# Substitutions in a nanobody directed at LSm5

The nanobody covered a surface of U6 snRNA-associated Sm-like protein LSm5 built mainly from β-strands, where hydrophobic side chains lay among polar residues and adjoining loops.

Target sequence: ELVDKCIGSRIHIVMKSDKEIVGTLLGFDDFVNMVLEDVTEFEITPEGRRITKLDQILLNGNNITMLVPGGEGP

Starting nanobody: EVQLVESGGGLVQPGRSLTLSCAASGFTLSDSVMGWYRQAPGKQRELVALIFYGLTLYADSVKGRFTISRDNAKNSIYLQMNSLRPEDTALYYCAKLSPFGGYATVADVDYWGQGTQVTVSS

The predicted pose of the binder on its target:
């Protein structure tokens, strides 16, 4: 589907929390759990946007609200 | 009562193989991100491999040589280590990562096992 086309590419992920993730999609499973690398996390706080760099993550598909291929982030 | 018990470590020659096992109790392993980490003397503990459902993630240094697997019926994970090198010498830990608030990183370990020593030496 759409996620298949994003393997190897940057993807922007909007979480159910106040967090957004941008990273390079390495793989995913039938539950849309994902492995990402070169990850940037954006957290929306009352004081503004917090940015955290991460190397690799396993992302739980249950917490995803929206997927945006090729995203730069917010 | 979460317990993780590693086994299978030992002394092996370079180029040989070992299989590590981790028996888990106190939780349903299939619902958790599980992993193997290692710590060489004088170094920080580093990620080796993670497994969650059908996904696996490996450190670059072990890709193609190590394989993580899971047996839900035995509530256990395994690490098959092939083509071992002296650089793989370390205390290997089984780990259960914390429940997701969205994603898991190498820093999010809830529980560690006691470790099993792997020594690769001529």
């Amino acid at each position: 589907e759409l996620v298949d086309k994003c393997i190897g590419s940057r993807i922007h992920i909007v979480m159910k929390s106040d967090k957004e993730i941008v990273g390079t999609l390495l793989g995913f499973d039938d539950f849309v759990n994902m492995v990402l690398e070169d990850v940037t996390e954006f957290e929306i706080t009352p004081e503004g946007r917090r940015i955290t760099k991460l190397d690799q993550i396993l992302l739980n598909g249950n917490n995803i609200t929206m997927l945006v291929p090729g995203g730069e982030g917010p | 009562e979460v317990q993780l018990v590693e086994s299978g470590g030992g002394l092996v020659q370079p180029g040989r193989s070992l299989t590590l096992s981790c028996a888990a109790s106190g939780f349903t392993l299939s619902d958790s991100v599980m992993g193997w980490y290692r710590q060489a003397p004088g170094k920080q503990r580093e990620l080796v491999a993670l497994i969650f459902y059908g996904l696996t993630l490996y450190a670059d240094s072990v890709k193609g040589r190590f394989t993580i697997s899971r047996d839900n019926a035995k509530n256990s994970i395994y690490l098959q280590m092939n083509s071992l090198r002296p650089e793989d010498t370390a205390l290997y830990y089984c780990a259960k990562l914390s429940p997701f608030g969205g994603y898991a990183t190498v820093a999010d370990v809830d529980y560690w096992g006691q470790g099993t020593q792997v020594t690769v030496s001529s």

Numbering is sequential along each chain and follows no antibody scheme. All structures and outcomes were computed, and none was confirmed by experiment.

In the starting CDR2, Leu55 nestled among target Phe28, Asp29, Asn33, Met34, Val35 and Leu58. Binder Leu50, Phe52, Tyr53 and Leu57 met target Leu58, Asn33, Phe31 and Gln56, respectively. In CDR3, Gly102 and Ala104 formed main-chain hydrogen bonds with target Asn60 and Leu58. Binder Tyr103 lay against target Ile21, Leu54, Ile57 and Leu59 and hydrogen-bonded to Glu41, while binder Thr105 rested on target Leu54.

Each variant was made from, and compared with, the best design so far, called the template.

## 1. Phe52His + Phe100Arg

This pair was predicted to be harmless, with no advantage, and was not retained. In CDR2, His52 exchanged the phenylalanine's contact with target Asn33 for packing against Leu58 and a hydrogen bond to Asn60, perhaps an even trade. Binder position 100 remained peripheral, grazing target Lys19 instead of Asn63.

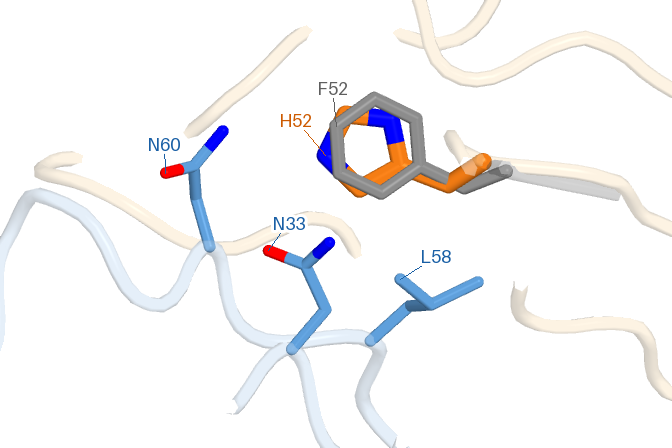
Phe52His is shown with the old side chain in gray, the new one in orange, and target Asn33, Leu58 and Asn60 in blue. Here and below, any dashes link polar atoms that lie close in one sampled model; the text follows the consensus of the predictions, so the two can differ.

## 2. Gly101His

The prediction for Gly101His was neutral, leaving the template unchanged. Like glycine, histidine at this CDR3 position only brushed target Asn63, so the added ring apparently found little to grip. Binder Leu50 lost its contact with target Leu58.

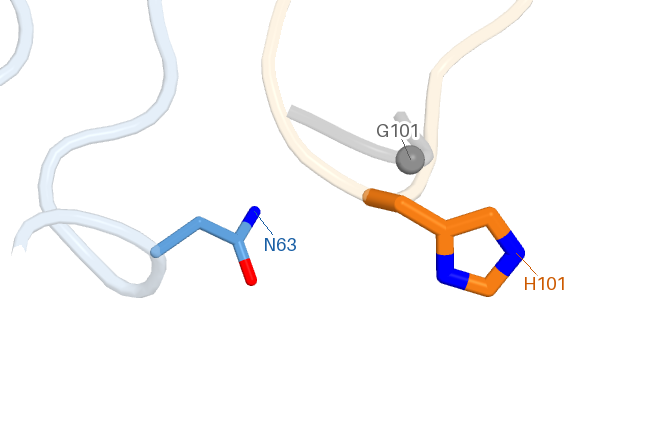
Gly101His is shown beside target Asn63.

## 3. Pro99Tyr

Pro99Tyr was predicted to be helpful and entered the template. Proline had made no steady target contact, whereas tyrosine lay against target Asn60 and hydrogen-bonded to it. Further along CDR3, Val106 gained packing and a main-chain hydrogen bond with target Gln56, although binder Tyr103 left target Ile21. Removing proline's backbone constraint may have let the loop pair more fully with the target strand.

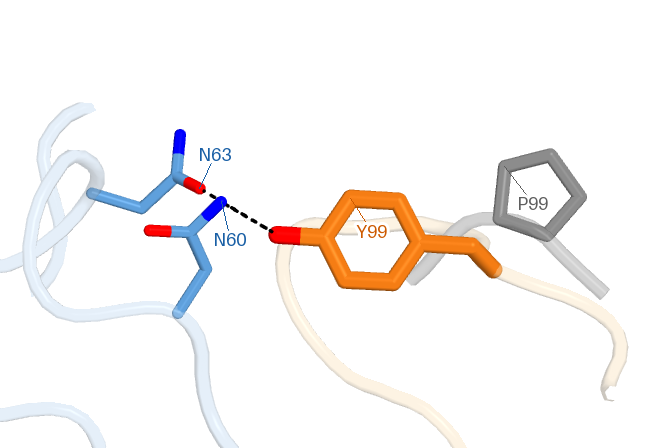
Pro99Tyr is shown near target Asn60 and Asn63, with the old binder laid onto the new pose.

## 4. Gly101Glu + Tyr103Phe

Together, these CDR3 substitutions were predicted to be helpful, and both were carried forward. Glu101 lightly touched target Met15, Ser17 and Asn63, where glycine had grazed Met15 and Lys19. Lacking the hydroxyl, binder Phe103 gave up the hydrogen bond and packing with target Glu41 but kept the hydrophobic contacts with Leu54, Ile57 and Leu59. This variant alone could not apportion the gain.

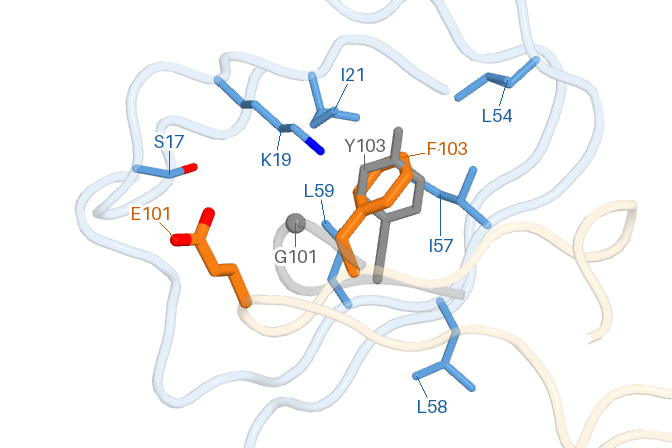
Gly101Glu + Tyr103Phe is shown with target Ser17, Lys19, Ile21, Leu54, Ile57, Leu58 and Leu59.

## 5. Phe52Leu

A strongly harmful effect was predicted for Phe52Leu, which was discarded. In the template, the ring spanned target Asn33, Leu58 and Asn60, of which leucine reached only Leu58. Since histidine had been tolerated in a paired substitution, a flat ring may matter more here than hydrophobicity alone.

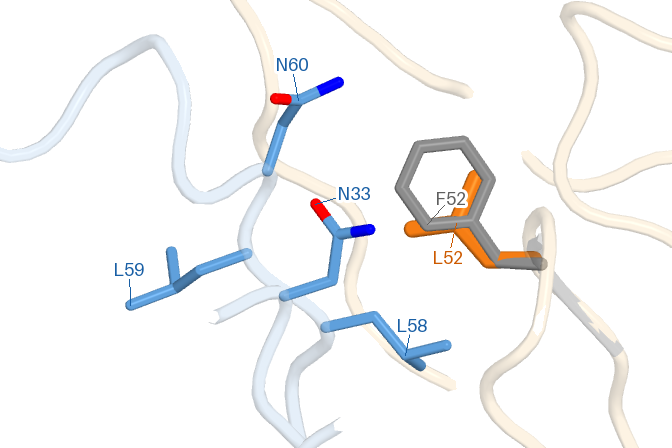
Phe52Leu is shown with target Asn33, Leu58, Leu59 and Asn60.

## 6. Leu57Gln

Leu57Gln was predicted to be very harmful, and the template kept leucine. This CDR2 residue had rested against target Val35, and with glutamine the binder could not be placed reliably. A polar amide is plausibly a poor partner for valine's methyl groups.

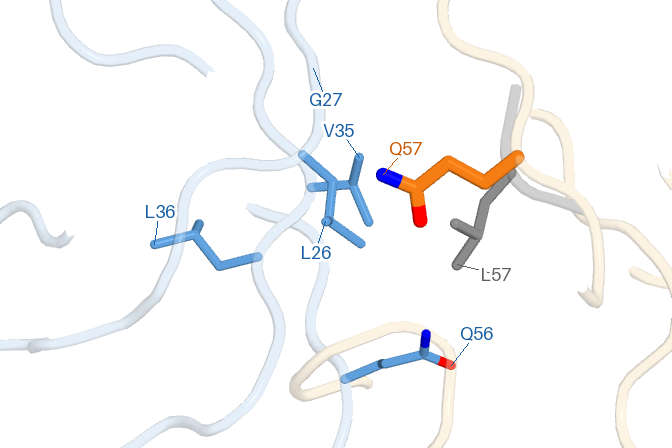
Leu57Gln is laid onto the earlier design's pose, near target Leu26, Gly27, Val35, Leu36 and Gln56.

## 7. Tyr99Leu

Predicted to be helpful, Tyr99Leu was adopted. Leucine gave up tyrosine's hydrogen bond to target Asn60 and only skimmed that residue, while binder Tyr53 regained contact with target Phe31. The local contacts did not explain the gain, but they suggested that the hydrogen bond had been dispensable.

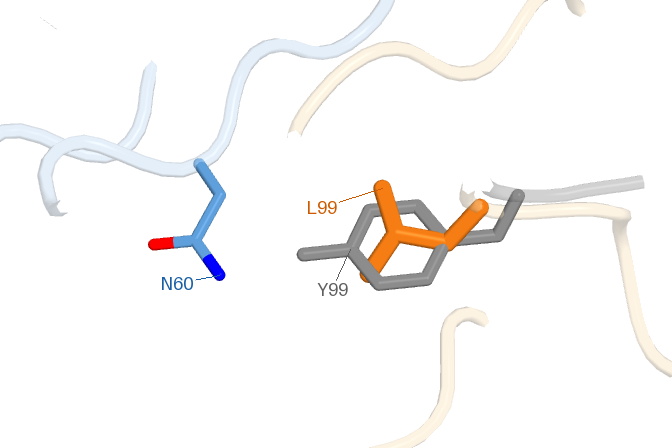
Tyr99Leu is shown beside target Asn60.

## 8. Tyr53Phe

Tyr53Phe was predicted to be harmless but offered no gain, so tyrosine stayed. Both rings lay against target Phe31 in a loop, implying that the hydroxyl added little to this CDR2 contact.

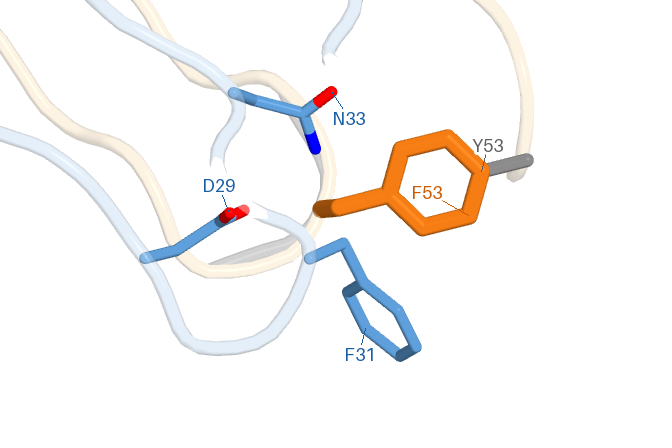
Tyr53Phe is shown with target Asp29, Phe31 and Asn33.

## 9. Glu101Gly

The reversion Glu101Gly was predicted to be severely harmful and was rejected. Faint contacts with target Met15 and Asn63 persisted, while that with Ser17 disappeared. Packing was also lost between binder Val33 and target Leu58, and between binder Phe103 and target Ile21. Glutamate thus mattered more than its own contacts suggested, possibly through its charge or an influence on loop shape.

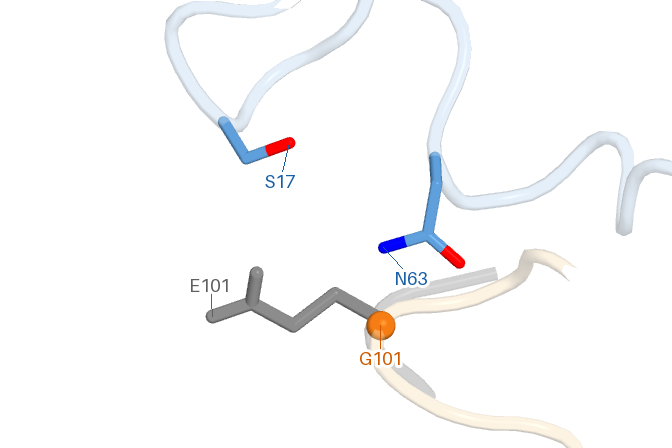
Glu101Gly is shown with target Ser17 and Asn63.

## 10. Phe103Gly

For Phe103Gly the prediction was very harmful, and phenylalanine remained. Its ring had covered target Ile21, Leu54, Ile57 and Leu59, and without it no dependable binding arrangement emerged. Glycine presumably left this hydrophobic patch uncovered and made CDR3 more flexible.

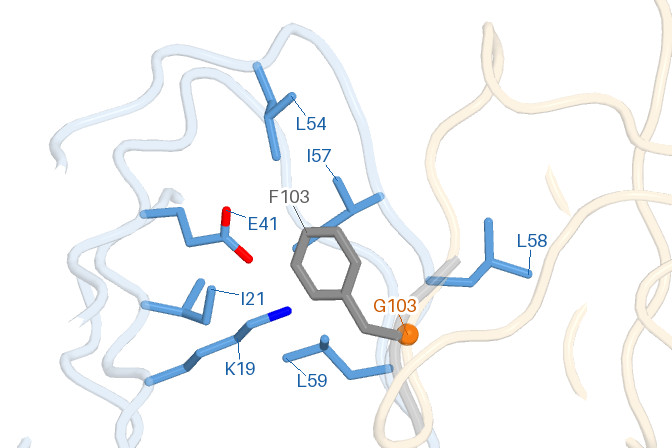
Phe103Gly is shown with target Lys19, Ile21, Glu41, Leu54, Ile57, Leu58 and Leu59.

## 11. Val33Tyr + Gly54Asn

This combination was predicted to be highly harmful and was dropped. Val33 in CDR1 had touched target Leu58, and the backbone of Gly54 in CDR2 had hydrogen-bonded to target Asp29. The variant's position on the target was uncertain. Crowding by tyrosine or disturbance of the CDR2 backbone could have been responsible, but the two were not separated.

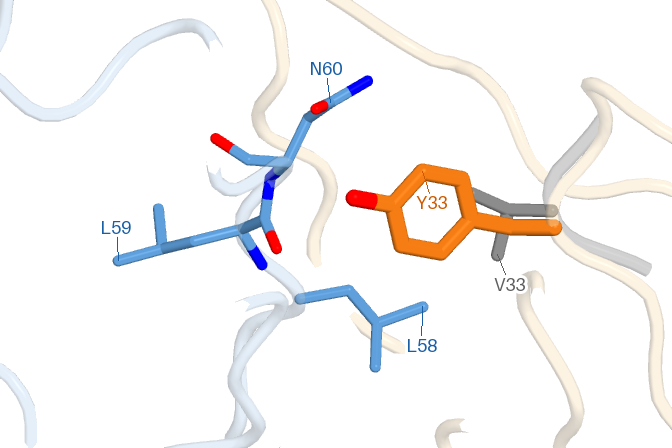
Val33Tyr is shown with target Leu58, Leu59 and Asn60.

## 12. Phe52Ile + Gly102Met

A large harmful effect was predicted for this pair, and neither substitution was kept. Binder Phe52 had bridged target Asn33, Leu58 and Asn60, while binder Gly102 had paired with the backbone of target Asn60. The new complex could not be modelled with confidence. Loss of the ring would fit the Phe52Leu result, although methionine may also have interfered.

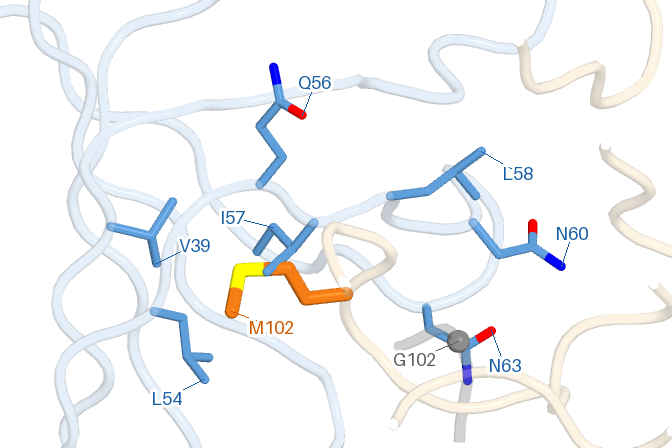
Gly102Met is laid onto the earlier design's pose, near target Val39, Leu54, Gln56, Ile57, Leu58, Asn60 and Asn63.

## 13. Leu57Asn

Leu57Asn was predicted to be harmful and was not adopted. Asparagine kept the contact with target Val35 and added a hydrogen bond to Gln56. Binder Leu50 also gained packing with target Leu58, and binder Glu101 a backbone hydrogen bond to target Asn63. However, binder Tyr53 lost target Phe31, and binder Leu55 lost target Asp29 and Leu58. The new polar bonds apparently did not compensate for the disturbed CDR2 packing.

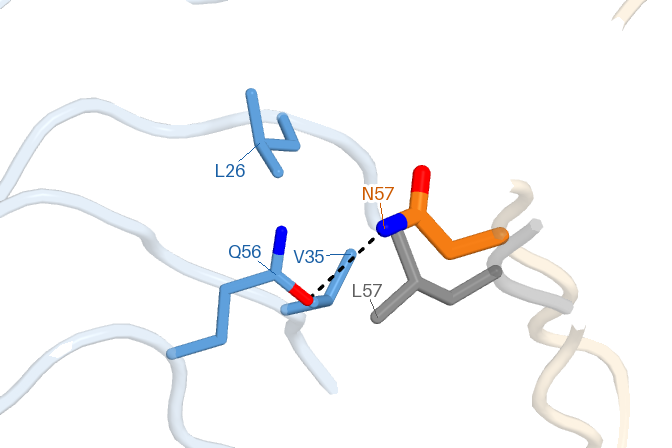
Leu57Asn is shown with target Leu26, Val35 and Gln56.

## 14. Leu55Tyr

Predicted to be severely harmful, Leu55Tyr was set aside. Leucine had occupied the site formed by target Phe28, Asp29, Asn33, Met34, Val35 and Leu58. With tyrosine the binder had no well-defined placement, perhaps because the long, rigid ring did not fit there.

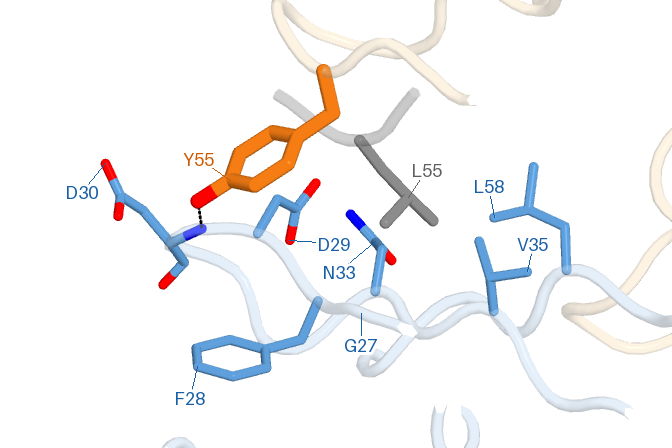
Leu55Tyr is shown with target Gly27, Phe28, Asp29, Asp30, Asn33, Val35 and Leu58.

## 15. Glu101Thr

Glu101Thr was predicted to be very harmful, so glutamate stayed. Threonine settled against target Lys19, replacing light contacts with Met15, Ser17 and Asn63. Binder Leu50 gained target Leu58, but binder Phe103 lost target Ile21, as it had with Glu101Gly. A benefit from negative charge near target Lys19 would fit all the residues tried here, although no salt bridge was seen.

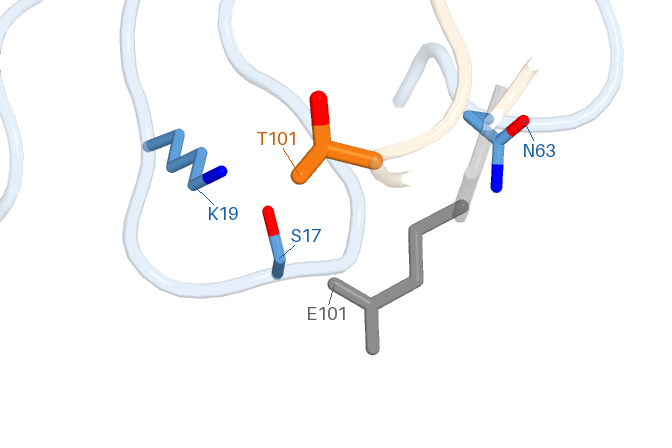
Glu101Thr is shown with target Ser17, Lys19 and Asn63.

## 16. Leu55Ser

The prediction for Leu55Ser was strongly harmful, and the template stood. No reliable model of the complex was obtained. Small, polar serine probably could not fill the space that leucine had occupied among target Phe28, Met34, Val35 and Leu58. Together with the tyrosine result, this suggested a site selective for both size and hydrophobicity.

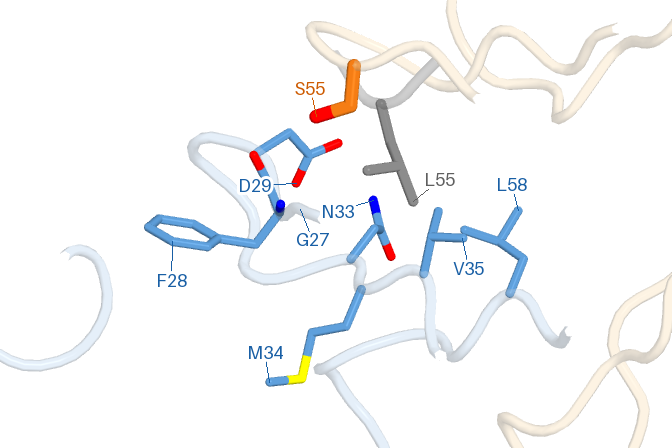
Leu55Ser is shown with target Gly27, Phe28, Asp29, Asn33, Met34, Val35 and Leu58.

## 17. Gly102Ile

Gly102Ile was predicted to be highly harmful and was discarded. Isoleucine reached target Ile21 and Ile57, but the main-chain hydrogen bond to Asn60 was lost. Binder Leu57 gained target Ile57, and binder Glu101 engaged target Met15 and Ser17. Meanwhile, binder Val33, Phe52 and Gly54 lost their respective links to target Leu58, Asn60 and Asp29. The branched side chain seemed to win new contacts by shifting the binder off established ones.

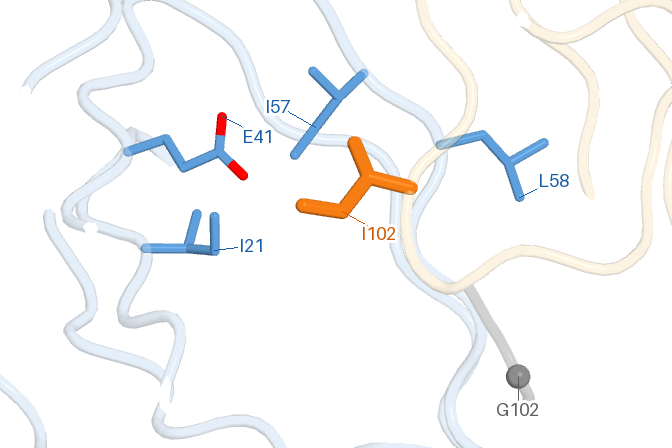
Gly102Ile is shown near target Ile21, Glu41, Ile57 and Leu58, with the old binder laid onto the new pose.

## 18. Tyr53Val + Thr105Ser

These substitutions were jointly predicted to be harmless, without improving on the template, and were not retained. Binder Val53 still met target Phe31, suggesting that this contact did not require a ring. In CDR3, Ser105 lacked threonine's methyl group and exchanged packing against target Leu54 for glancing contacts with Leu54, Gln56 and Ile57.

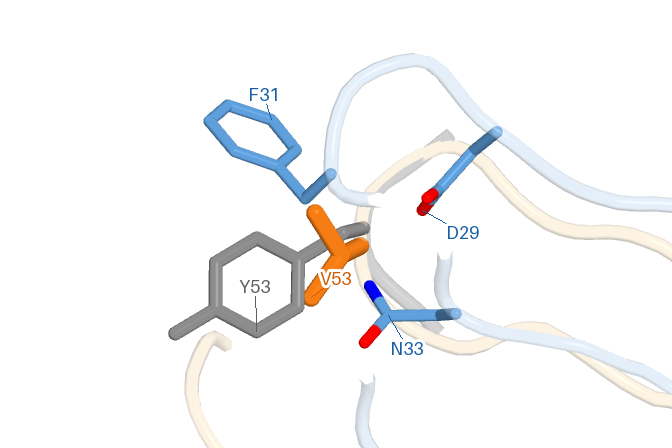
Tyr53Val is shown with target Asp29, Phe31 and Asn33.

## 19. Thr105Trp

A helpful effect was predicted for Thr105Trp, and it joined the template. Tryptophan preserved the contact with target Leu54 and added a hydrogen bond to Asp55, while binder Phe103 gained contact with target Lys19. An indole offers both a broad nonpolar face and a hydrogen-bond donor, which may suit this junction of strand and loop.

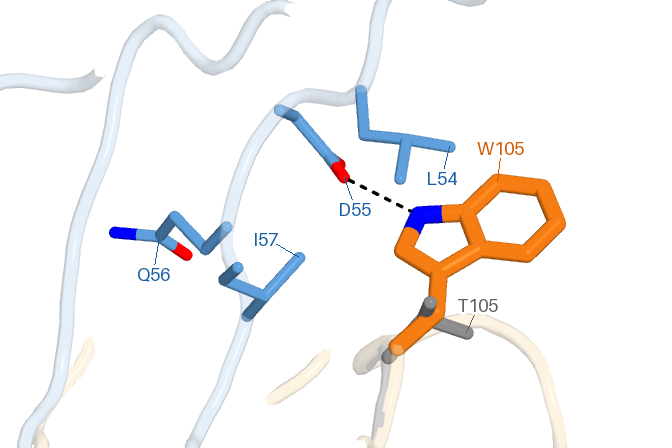
Thr105Trp is shown with target Leu54, Asp55, Gln56 and Ile57.

## The final design and the target's preferences

The best design was variant 19, which carried Pro99Leu + Gly101Glu + Tyr103Phe + Thr105Trp relative to the start, all in CDR3. Its interface was modelled with confidence and was predicted to be far better than the original.

Final nanobody: EVQLVESGGGLVQPGRSLTLSCAASGFTLSDSVMGWYRQAPGKQRELVALIFYGLTLYADSVKGRFTISRDNAKNSIYLQMNSLRPEDTALYYCAKLSLFEGFAWVADVDYWGQGTQVTVSS

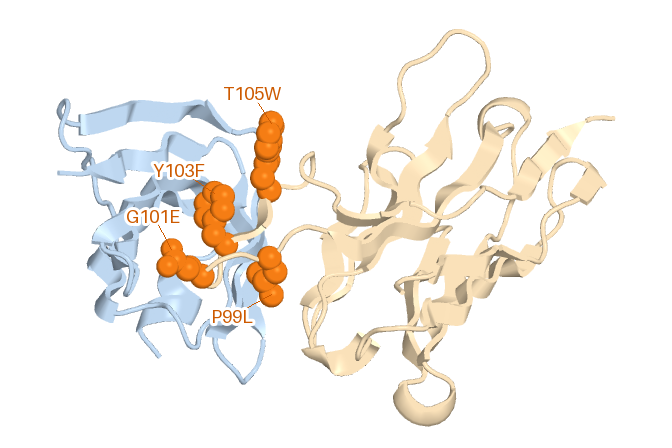
The final complex is shown with the target in pale blue, the binder in pale orange, and side chains that differ from the start as orange spheres.

The predictions favored two hydrophobic anchors on the binder. One was leucine at 55, seated among target Phe28, Asn33, Met34, Val35 and Leu58. The other was an aromatic ring at 103, covering target Ile21, Leu54, Ile57 and Leu59. Alongside them, binder Gly102, Ala104 and Val106 paired through the main chain with target Asn60, Leu58 and Gln56.

Around this core, the favored binder had a ring at 52, leucine at 57 against target Val35, and tryptophan at 105 beside target Leu54 and Asp55. Leucine at binder position 99 and glutamate at 101 were preferred despite sparse contacts, whereas 53 tolerated other hydrophobic side chains.

The predictions argued against polar amides at binder position 57, an aliphatic residue at 52, a bulky ring or small polar residue at 55, and removal of Glu101 or the ring at 103. They also favored keeping glycine at 102, where added side-chain contacts came at the expense of backbone pairing.